# Designing a minibinder against TsaE

This site on TsaE, a tRNA threonylcarbamoyladenosine biosynthesis protein from Flavobacteriales, sets a tyrosine and a few aliphatic side chains among charged residues and loops with exposed backbone. A binder has to cover the nonpolar surface while supplying partners for the polar groups it takes away from water.

Target sequence: MYSYKAHTVDDLIKPAKKIVSLINDHSIFTFKGDMGSGKTTLIGVVCKLLETEPASSPTYAIINSYKSTKIGDVFHFDCYRLNNQNEAIESGLDEIIYSGSPCFIEWADKIQNLLPNKFVEVKIEPHNTYRTITITL

Starting binder, 63 residues: PNFDYEKILAEIVEESGGFPFLMRRAAARRHADVLAQSGDTKLAGEFARRIMDLVQEWIEKNQ

Co-folded model of the target and the binder:
């Protein structure tokens, strides 16, 4: 477990660097926090550190594909608007989840039955003037 | 079908030399093979989930 305090976006660089250091040993990263807590912002900092560029849109509206000059394919899932998990299963979403490429997943409870038991959880808790980022293996 | 996960994991370790990224690629290839042979997305997904958990457990024990 690793814990960080962030007052500004620049303070996200340290937890983002930790996430990048874990990519060799892990492919599935969930980002947990309320709407507006900073999940997408932190993923953006991670993607910047990986030197990513947008790739062709995948078939699924909830997945954004990127190409990293350092590690290849990177996928960002935003499951907020997913209505049911059977839709995801029938669509073959698990081929991306189990592709071996890093997957950064917001609102992962929506696809909990597709996830492996072992994944990295990134929790973001906002406070009045800062947020706490907790990375659990 | 009954998968021999211990044998499959041993094959993945051998192919990959134990390098985590290569292990995950080897697991992904087996996922694709199961899907192609069975035509069953749910069976292939359950296989992929199970083998990825075993691969991850191996990586953690053998760092």
């Amino acid at each position: 477990m690793y814990s960080y305090k962030a007052h500004t976006v620049d303070d996200l660089i340290k937890p983002a660097k930790k996430i990048v250091s874990l990519i060799n040993d892990h492919s599935i990263f969930t980002f947990k926090g309320d709407m507006g807590s900073g999940k997408t912002t932190l993923i953006g900092v991670v993607c910047k550190l990986l030197e990513t560029e947008p790739a062709s849109s995948p078939t699924y509206a909830i997945i954004n594909s990127y190409k990293s000059t350092k590690i290849g394919d990177v996928f960002h899932f935003d499951c907020y608007r997913l209505n049911n998990q059977n839709e995801a299963i029938e669509s073959g979403l698990d081929e991306i989840i189990y592709s071996g490429s890093p997957c950064f997943i917001e609102w992962a409870d929506k696809i909990q039955n597709l996830l492996p038991n072992k994944f990295v959880e990134v929790k973001i808790e906002p406070h009045n003037t800062y947020r706490t980022i907790t990375i659990t293996l | 079908p009954n998968f021999d996960y211990e044998k499959i994991l041993a094959e993945i370790v051998e192919e990959s030399g134990g390098f985590p990224f290569l292990m995950r690629r080897a697991a992904a290839r087996r996922h694709a093979d199961v899907l192609a042979q069975s035509g069953d997305t749910k069976l292939a997904g359950e296989f992929a989930r199970r083998i990825m958990d075993l691969v991850q457990e191996w990586i953690e024990k053998n760092q």

All structures and outcomes here are computed predictions, untested by experiment. Each step mutates the baseline, the best design up to that point.

## The surface around target Tyr98 and Ser99

In step 1, Ala28 to Val seems to diminish predicted affinity sharply. The alanine, on binder helix 2, rests against target Ser99, and with valine the binder has no reliable placement. There may be too little room for a branched side chain.

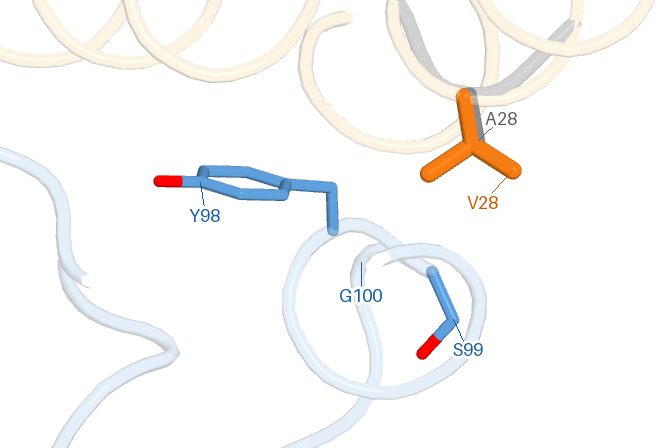
Ala28 to Val, overlaid on the earlier pose near target Tyr98, Ser99 and Gly100, with the old side chain gray, the new one orange and target residues blue. In every panel, a dashed line is a polar contact in that particular model; some don't hold up in repeat predictions, and the text doesn't count them.

In step 2, the Gly45 to Leu variant ranks far higher for predicted binding than the baseline. The glycine, on helix 3, only grazes target Asp94, whereas leucine lies against target Leu114. Binder Met52 also gains contact with target Pro116, while binder Arg49 loses its packing against target Leu115. Leucine probably buries more nonpolar surface and steadies the helix. It is carried forward.

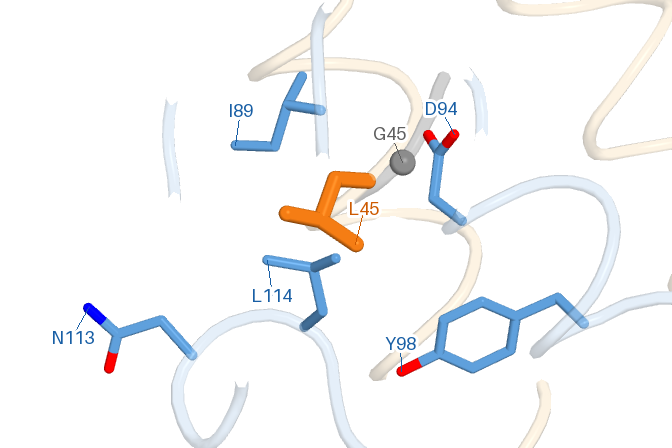
Gly45 to Leu, with target Asp94, Tyr98 and Leu114.

## Helix 2 and its polar partners

Step 3 combines Arg24 to His with Gln63 to Leu, and the computed effect on binding is strongly unfavorable. Binder Arg24 hydrogen bonds to the backbone of target Ile23, Asn24 and Gly100, while the terminal Gln63 just brushes target Asp25. No dependable complex emerges. Histidine is probably too short to span those sites, though neither mutation is tested alone.

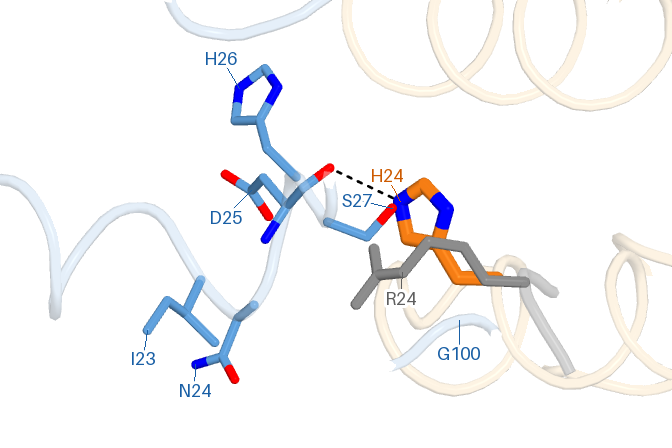
Arg24 to His, with target Ile23, Asn24, Ser27 and Gly100.

In step 4, it would seem that His31 to Arg, Arg50 to Gln and Met52 to Phe together leave predicted affinity much higher. Where histidine simply touches target Asp94 and Glu95, arginine forms a salt bridge with Asp94 and stays against Glu95. On helix 3, Phe52 keeps methionine's contact with target Tyr98 and trades Pro116 for Gly100, while position 50 has no lasting contact either way. Binder Arg25 gains a hydrogen bond to the target Ser99 backbone, and binder Arg24 loses its bond to Ile23. Charge pairing and aromatic packing may both contribute, and all three mutations enter the baseline.

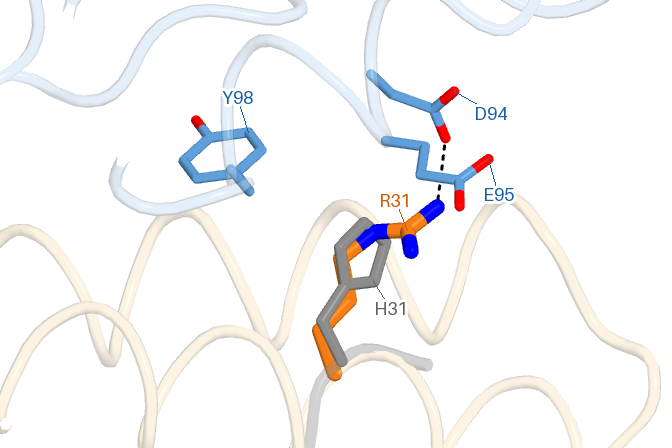
His31 to Arg, with target Asp94, Glu95 and Tyr98.

According to the prediction for step 5, Arg31 to Leu makes the binder much worse at holding the target. Leucine meets target Tyr98 instead of Asp94 and Glu95, and binder Arg49 loses contact with that tyrosine. The new nonpolar contact apparently cannot replace the salt bridge.

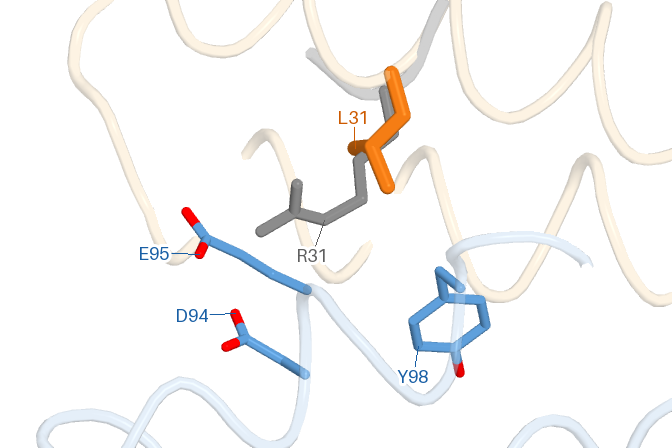
Arg31 to Leu, with target Asp94, Glu95 and Tyr98.

In step 6, Pro20 to Lys seems to weaken modelled affinity greatly. This helix 2 proline only skims target Asn24 and Asp25, yet the variant cannot be placed with confidence. The contacts do not explain this, although proline may help shape the start of the helix.

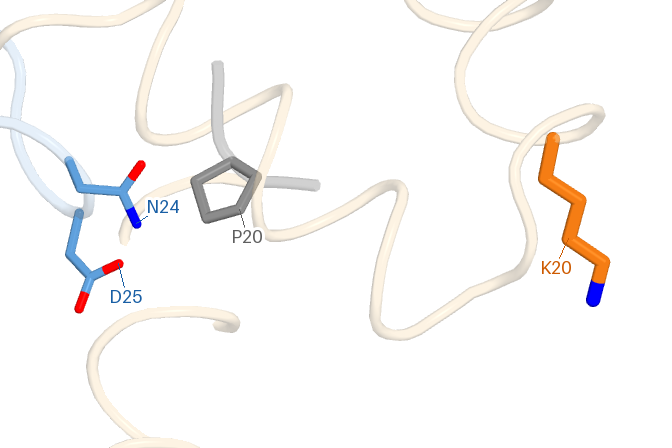
Pro20 to Lys, overlaid on the earlier pose near target Asn24 and Asp25.

## Helix 3 and the target segment from Asn113 to Lys118

In step 7, the variant with Leu45 to Tyr and Gln63 to Lys ranks below the baseline for predicted binding. Leu45 at this stage touches target Tyr98 and Leu114, and tyrosine keeps Leu114 but exchanges Tyr98 for Ile89 and Asp94. Lys63 settles against target Asp25, while binder Glu60 loses its salt bridge to target Lys118. Either mutation could be responsible.

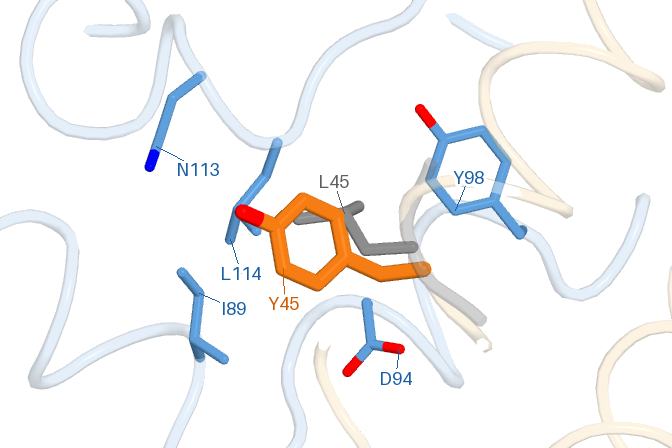
Leu45 to Tyr, with target Ile89, Asp94, Tyr98 and Leu114.

For Arg49 to Phe, step 8, the predicted effect on binding is very unfavorable. In the baseline, arginine lies against target Tyr98 and hydrogen bonds to the backbone of Asn113 and Leu115. Phenylalanine contacts target Tyr98, Leu114 and Leu115 but cannot donate those bonds. Binder Arg25 and Asp53 also lose bonds to the target backbone, suggesting that packing is a poor substitute for this polar network.

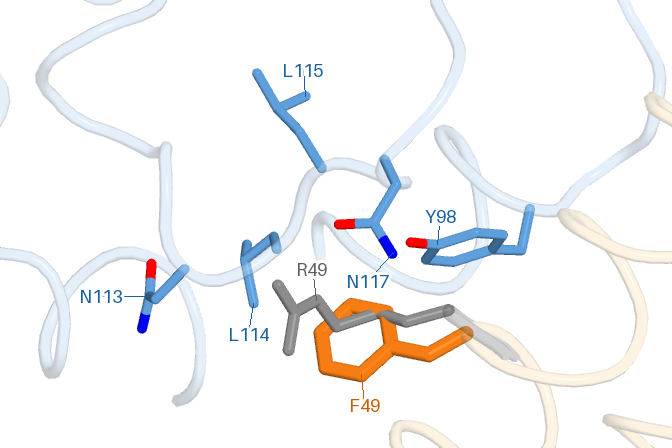
Arg49 to Phe, with target Tyr98, Asn113, Leu114 and Leu115.

In step 9, Arg49 to Leu, Asp53 to Ser and Gln56 to Glu appear to leave computed affinity far lower. The original residues all hydrogen bond to the target: Arg49 to Asn113 and Leu115, Asp53 to Asn117 and Lys118, and Gln56 to Asp25 and His26. The variant has no convincing bound arrangement, plausibly because several anchors change at once.

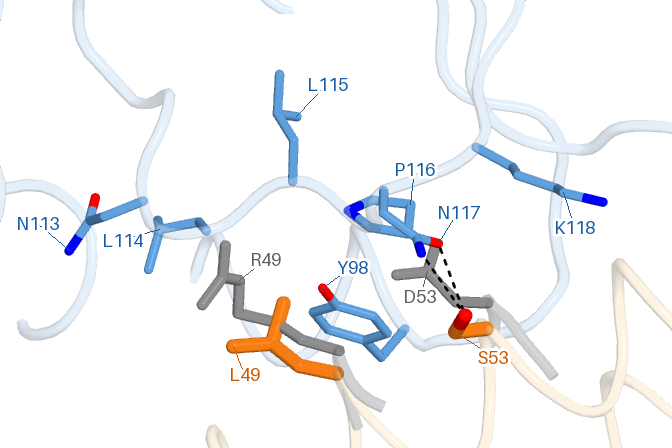
Arg49 to Leu and Asp53 to Ser, with target Tyr98 and Asn113 through Lys118.

## Packing against target Tyr98

In step 10, Phe52 to Leu is predicted to make the binder worse at holding the target. Leucine still reaches target Tyr98 but touches Pro116 in place of Gly100, as methionine does, and binder Arg49 comes away from Tyr98. An aromatic ring likely fills this space better.

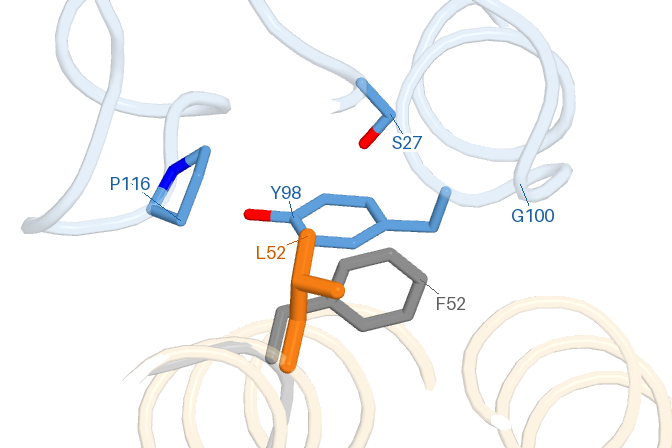
Phe52 to Leu, with target Tyr98, Gly100 and Pro116.

In step 11, Arg24 to Gln with Ala48 to Asp seems to cut predicted affinity severely, and the binder's position becomes uncertain. Glutamine may not bridge the backbones of target Asn24 and Gly100 as arginine does, and aspartate puts a charge where alanine meets target Tyr98. The two effects cannot be separated.

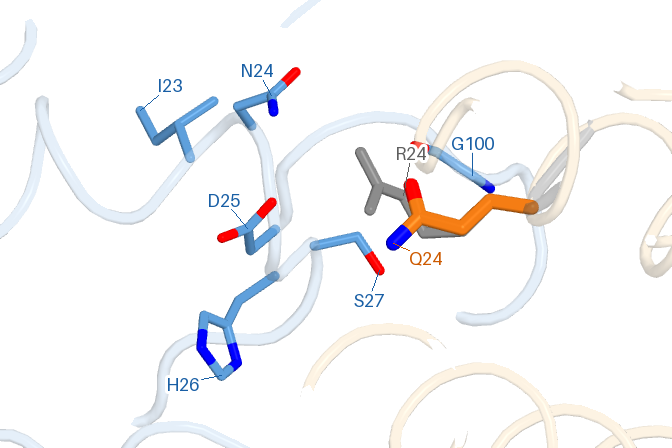
Arg24 to Gln, overlaid on the earlier pose near target Asn24, Ser27 and Gly100.

In step 12, the Ala48 to Ile variant ranks about level with the baseline for predicted binding. Both side chains contact target Tyr98. Binder Phe21 picks up target Gly100, and binder Leu45 picks up target Ile89 and Asp94, but the binder loses its Arg25 bond to Ser99 and its Arg49 contact with Tyr98. Gains and losses may cancel, and alanine stays.

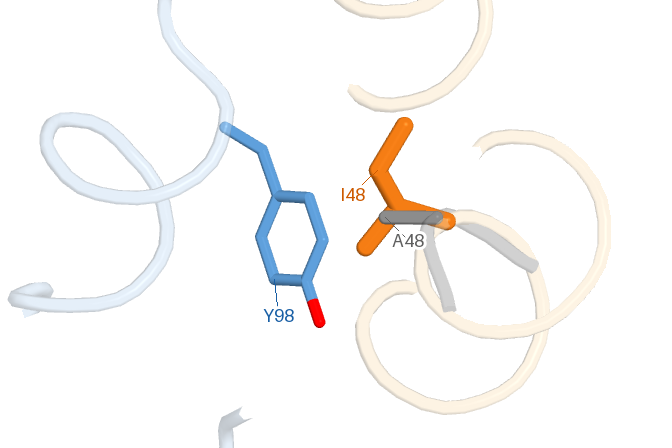
Ala48 to Ile, with target Tyr98.

## Polar contacts and the binder's outer surface

For Asp53 to Ala, step 13, the modelled effect on binding is strongly unfavorable. Aspartate rests on target Pro116 and hydrogen bonds to the Asn117 side chain and the backbone of Asn117 and Lys118. Alanine maintains none of this, which probably outweighs the bond that binder Arg24 regains to target Ile23.

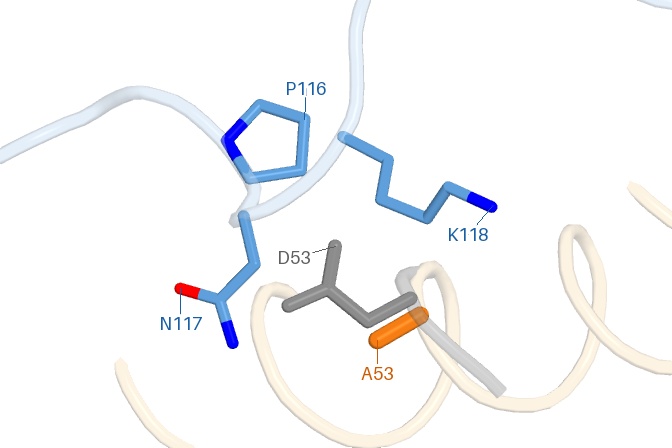
Asp53 to Ala, with target Pro116, Asn117 and Lys118.

In step 14, it would seem that Arg31 to Val leaves predicted affinity much lower. Valine makes no persistent contact, so the salt bridge to target Asp94 and the packing against Glu95 disappear, although binder Arg24 again recovers target Ile23. As with leucine, this suggests that the acidic patch favors length and positive charge.

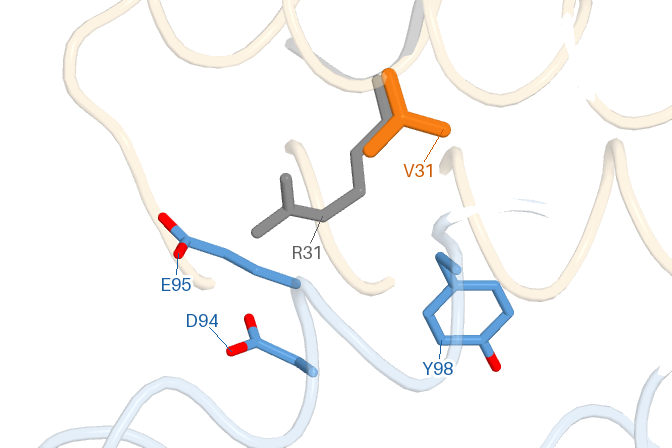
Arg31 to Val, with target Asp94, Glu95 and Tyr98.

According to the prediction for step 15, Phe19 to Lys with Lys61 to Glu makes the binder better at holding the target. Neither position 19, in a loop, nor position 61, on helix 3, has a stable target contact before or after, so the contacts offer no explanation. Both mutations join the baseline.

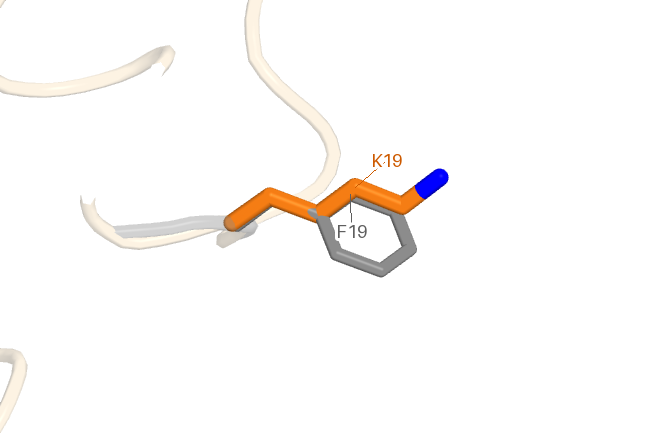
Phe19 to Lys, with no target residue near enough to draw.

## The target-facing side of helix 3

In step 16, Gln56 to Thr seems to diminish predicted affinity greatly. Threonine keeps the contact with target Lys118 but loses the hydrogen bonds to His26 and the Asp25 backbone, presumably for lack of reach. Binder Arg24 also loses its bond to target Gly100, and new contacts from binder Pro20 and Glu57 apparently do not compensate.

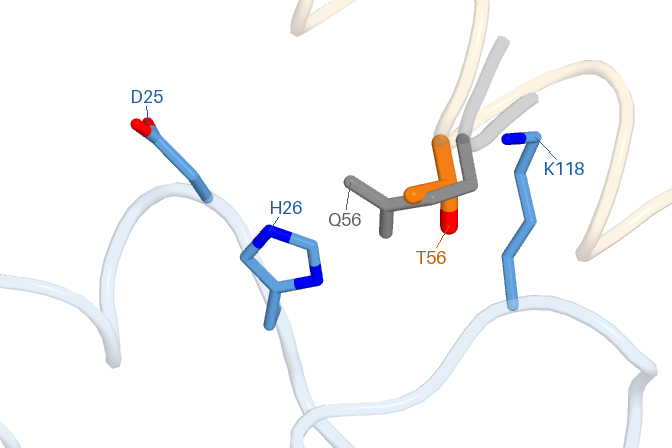
Gln56 to Thr, with target Asp25, His26 and Lys118.

In step 17, the Ala48 to Pro variant ranks lower than the baseline for predicted binding. Proline still touches target Tyr98, but binder Arg49 and Arg31 lose their packing against target Tyr98 and Asp94, respectively. Lacking a backbone NH, proline may distort helix 3.

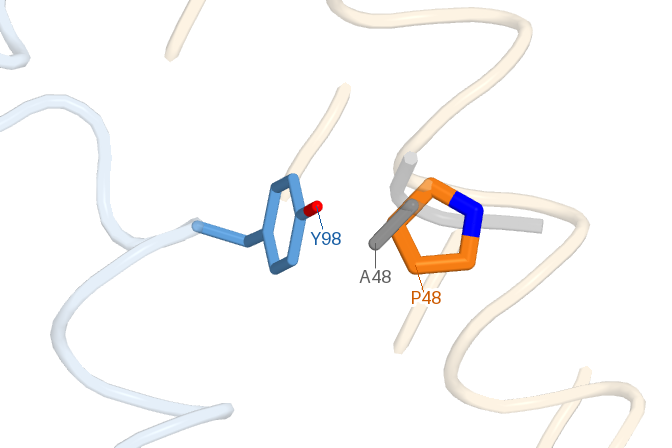
Ala48 to Pro, with target Tyr98.

## The whole interface

The best design is the baseline from step 15. It carries Phe19 to Lys, His31 to Arg, Gly45 to Leu, Arg50 to Gln, Met52 to Phe and Lys61 to Glu. Its predicted binding is far better than the starting design's, and its interface is modelled with confidence.

Final sequence: PNFDYEKILAEIVEESGGKPFLMRRAAARRRADVLAQSGDTKLALEFARQIFDLVQEWIEENQ

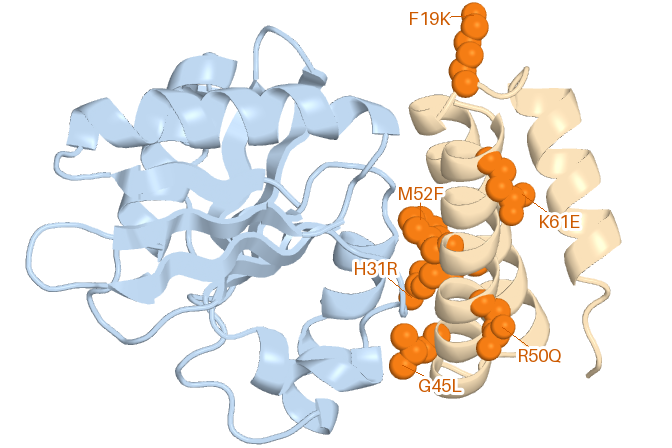
The final complex, with the target pale blue, the binder pale orange and side chains that differ from the start as orange spheres.

The predictions favor a compact nonpolar center, with binder Leu45 on target Leu114, and binder Phe52 and Ala48 on target Tyr98. Isoleucine is tolerated at position 48, while position 28 appears to need a small side chain.

Around that center, they favor polar side chains that reach specific partners. Binder Arg31 pairs with target Asp94, and binder Glu60 with target Lys118. Binder Arg24, Arg49, Asp53 and Gln56 all hydrogen bond to the target backbone, though the support for Arg24 and Glu60 is less direct. The changes to avoid, on these predictions, are shortening those anchors or making them hydrophobic, swapping Pro20 for lysine, and placing proline at position 48 within helix 3.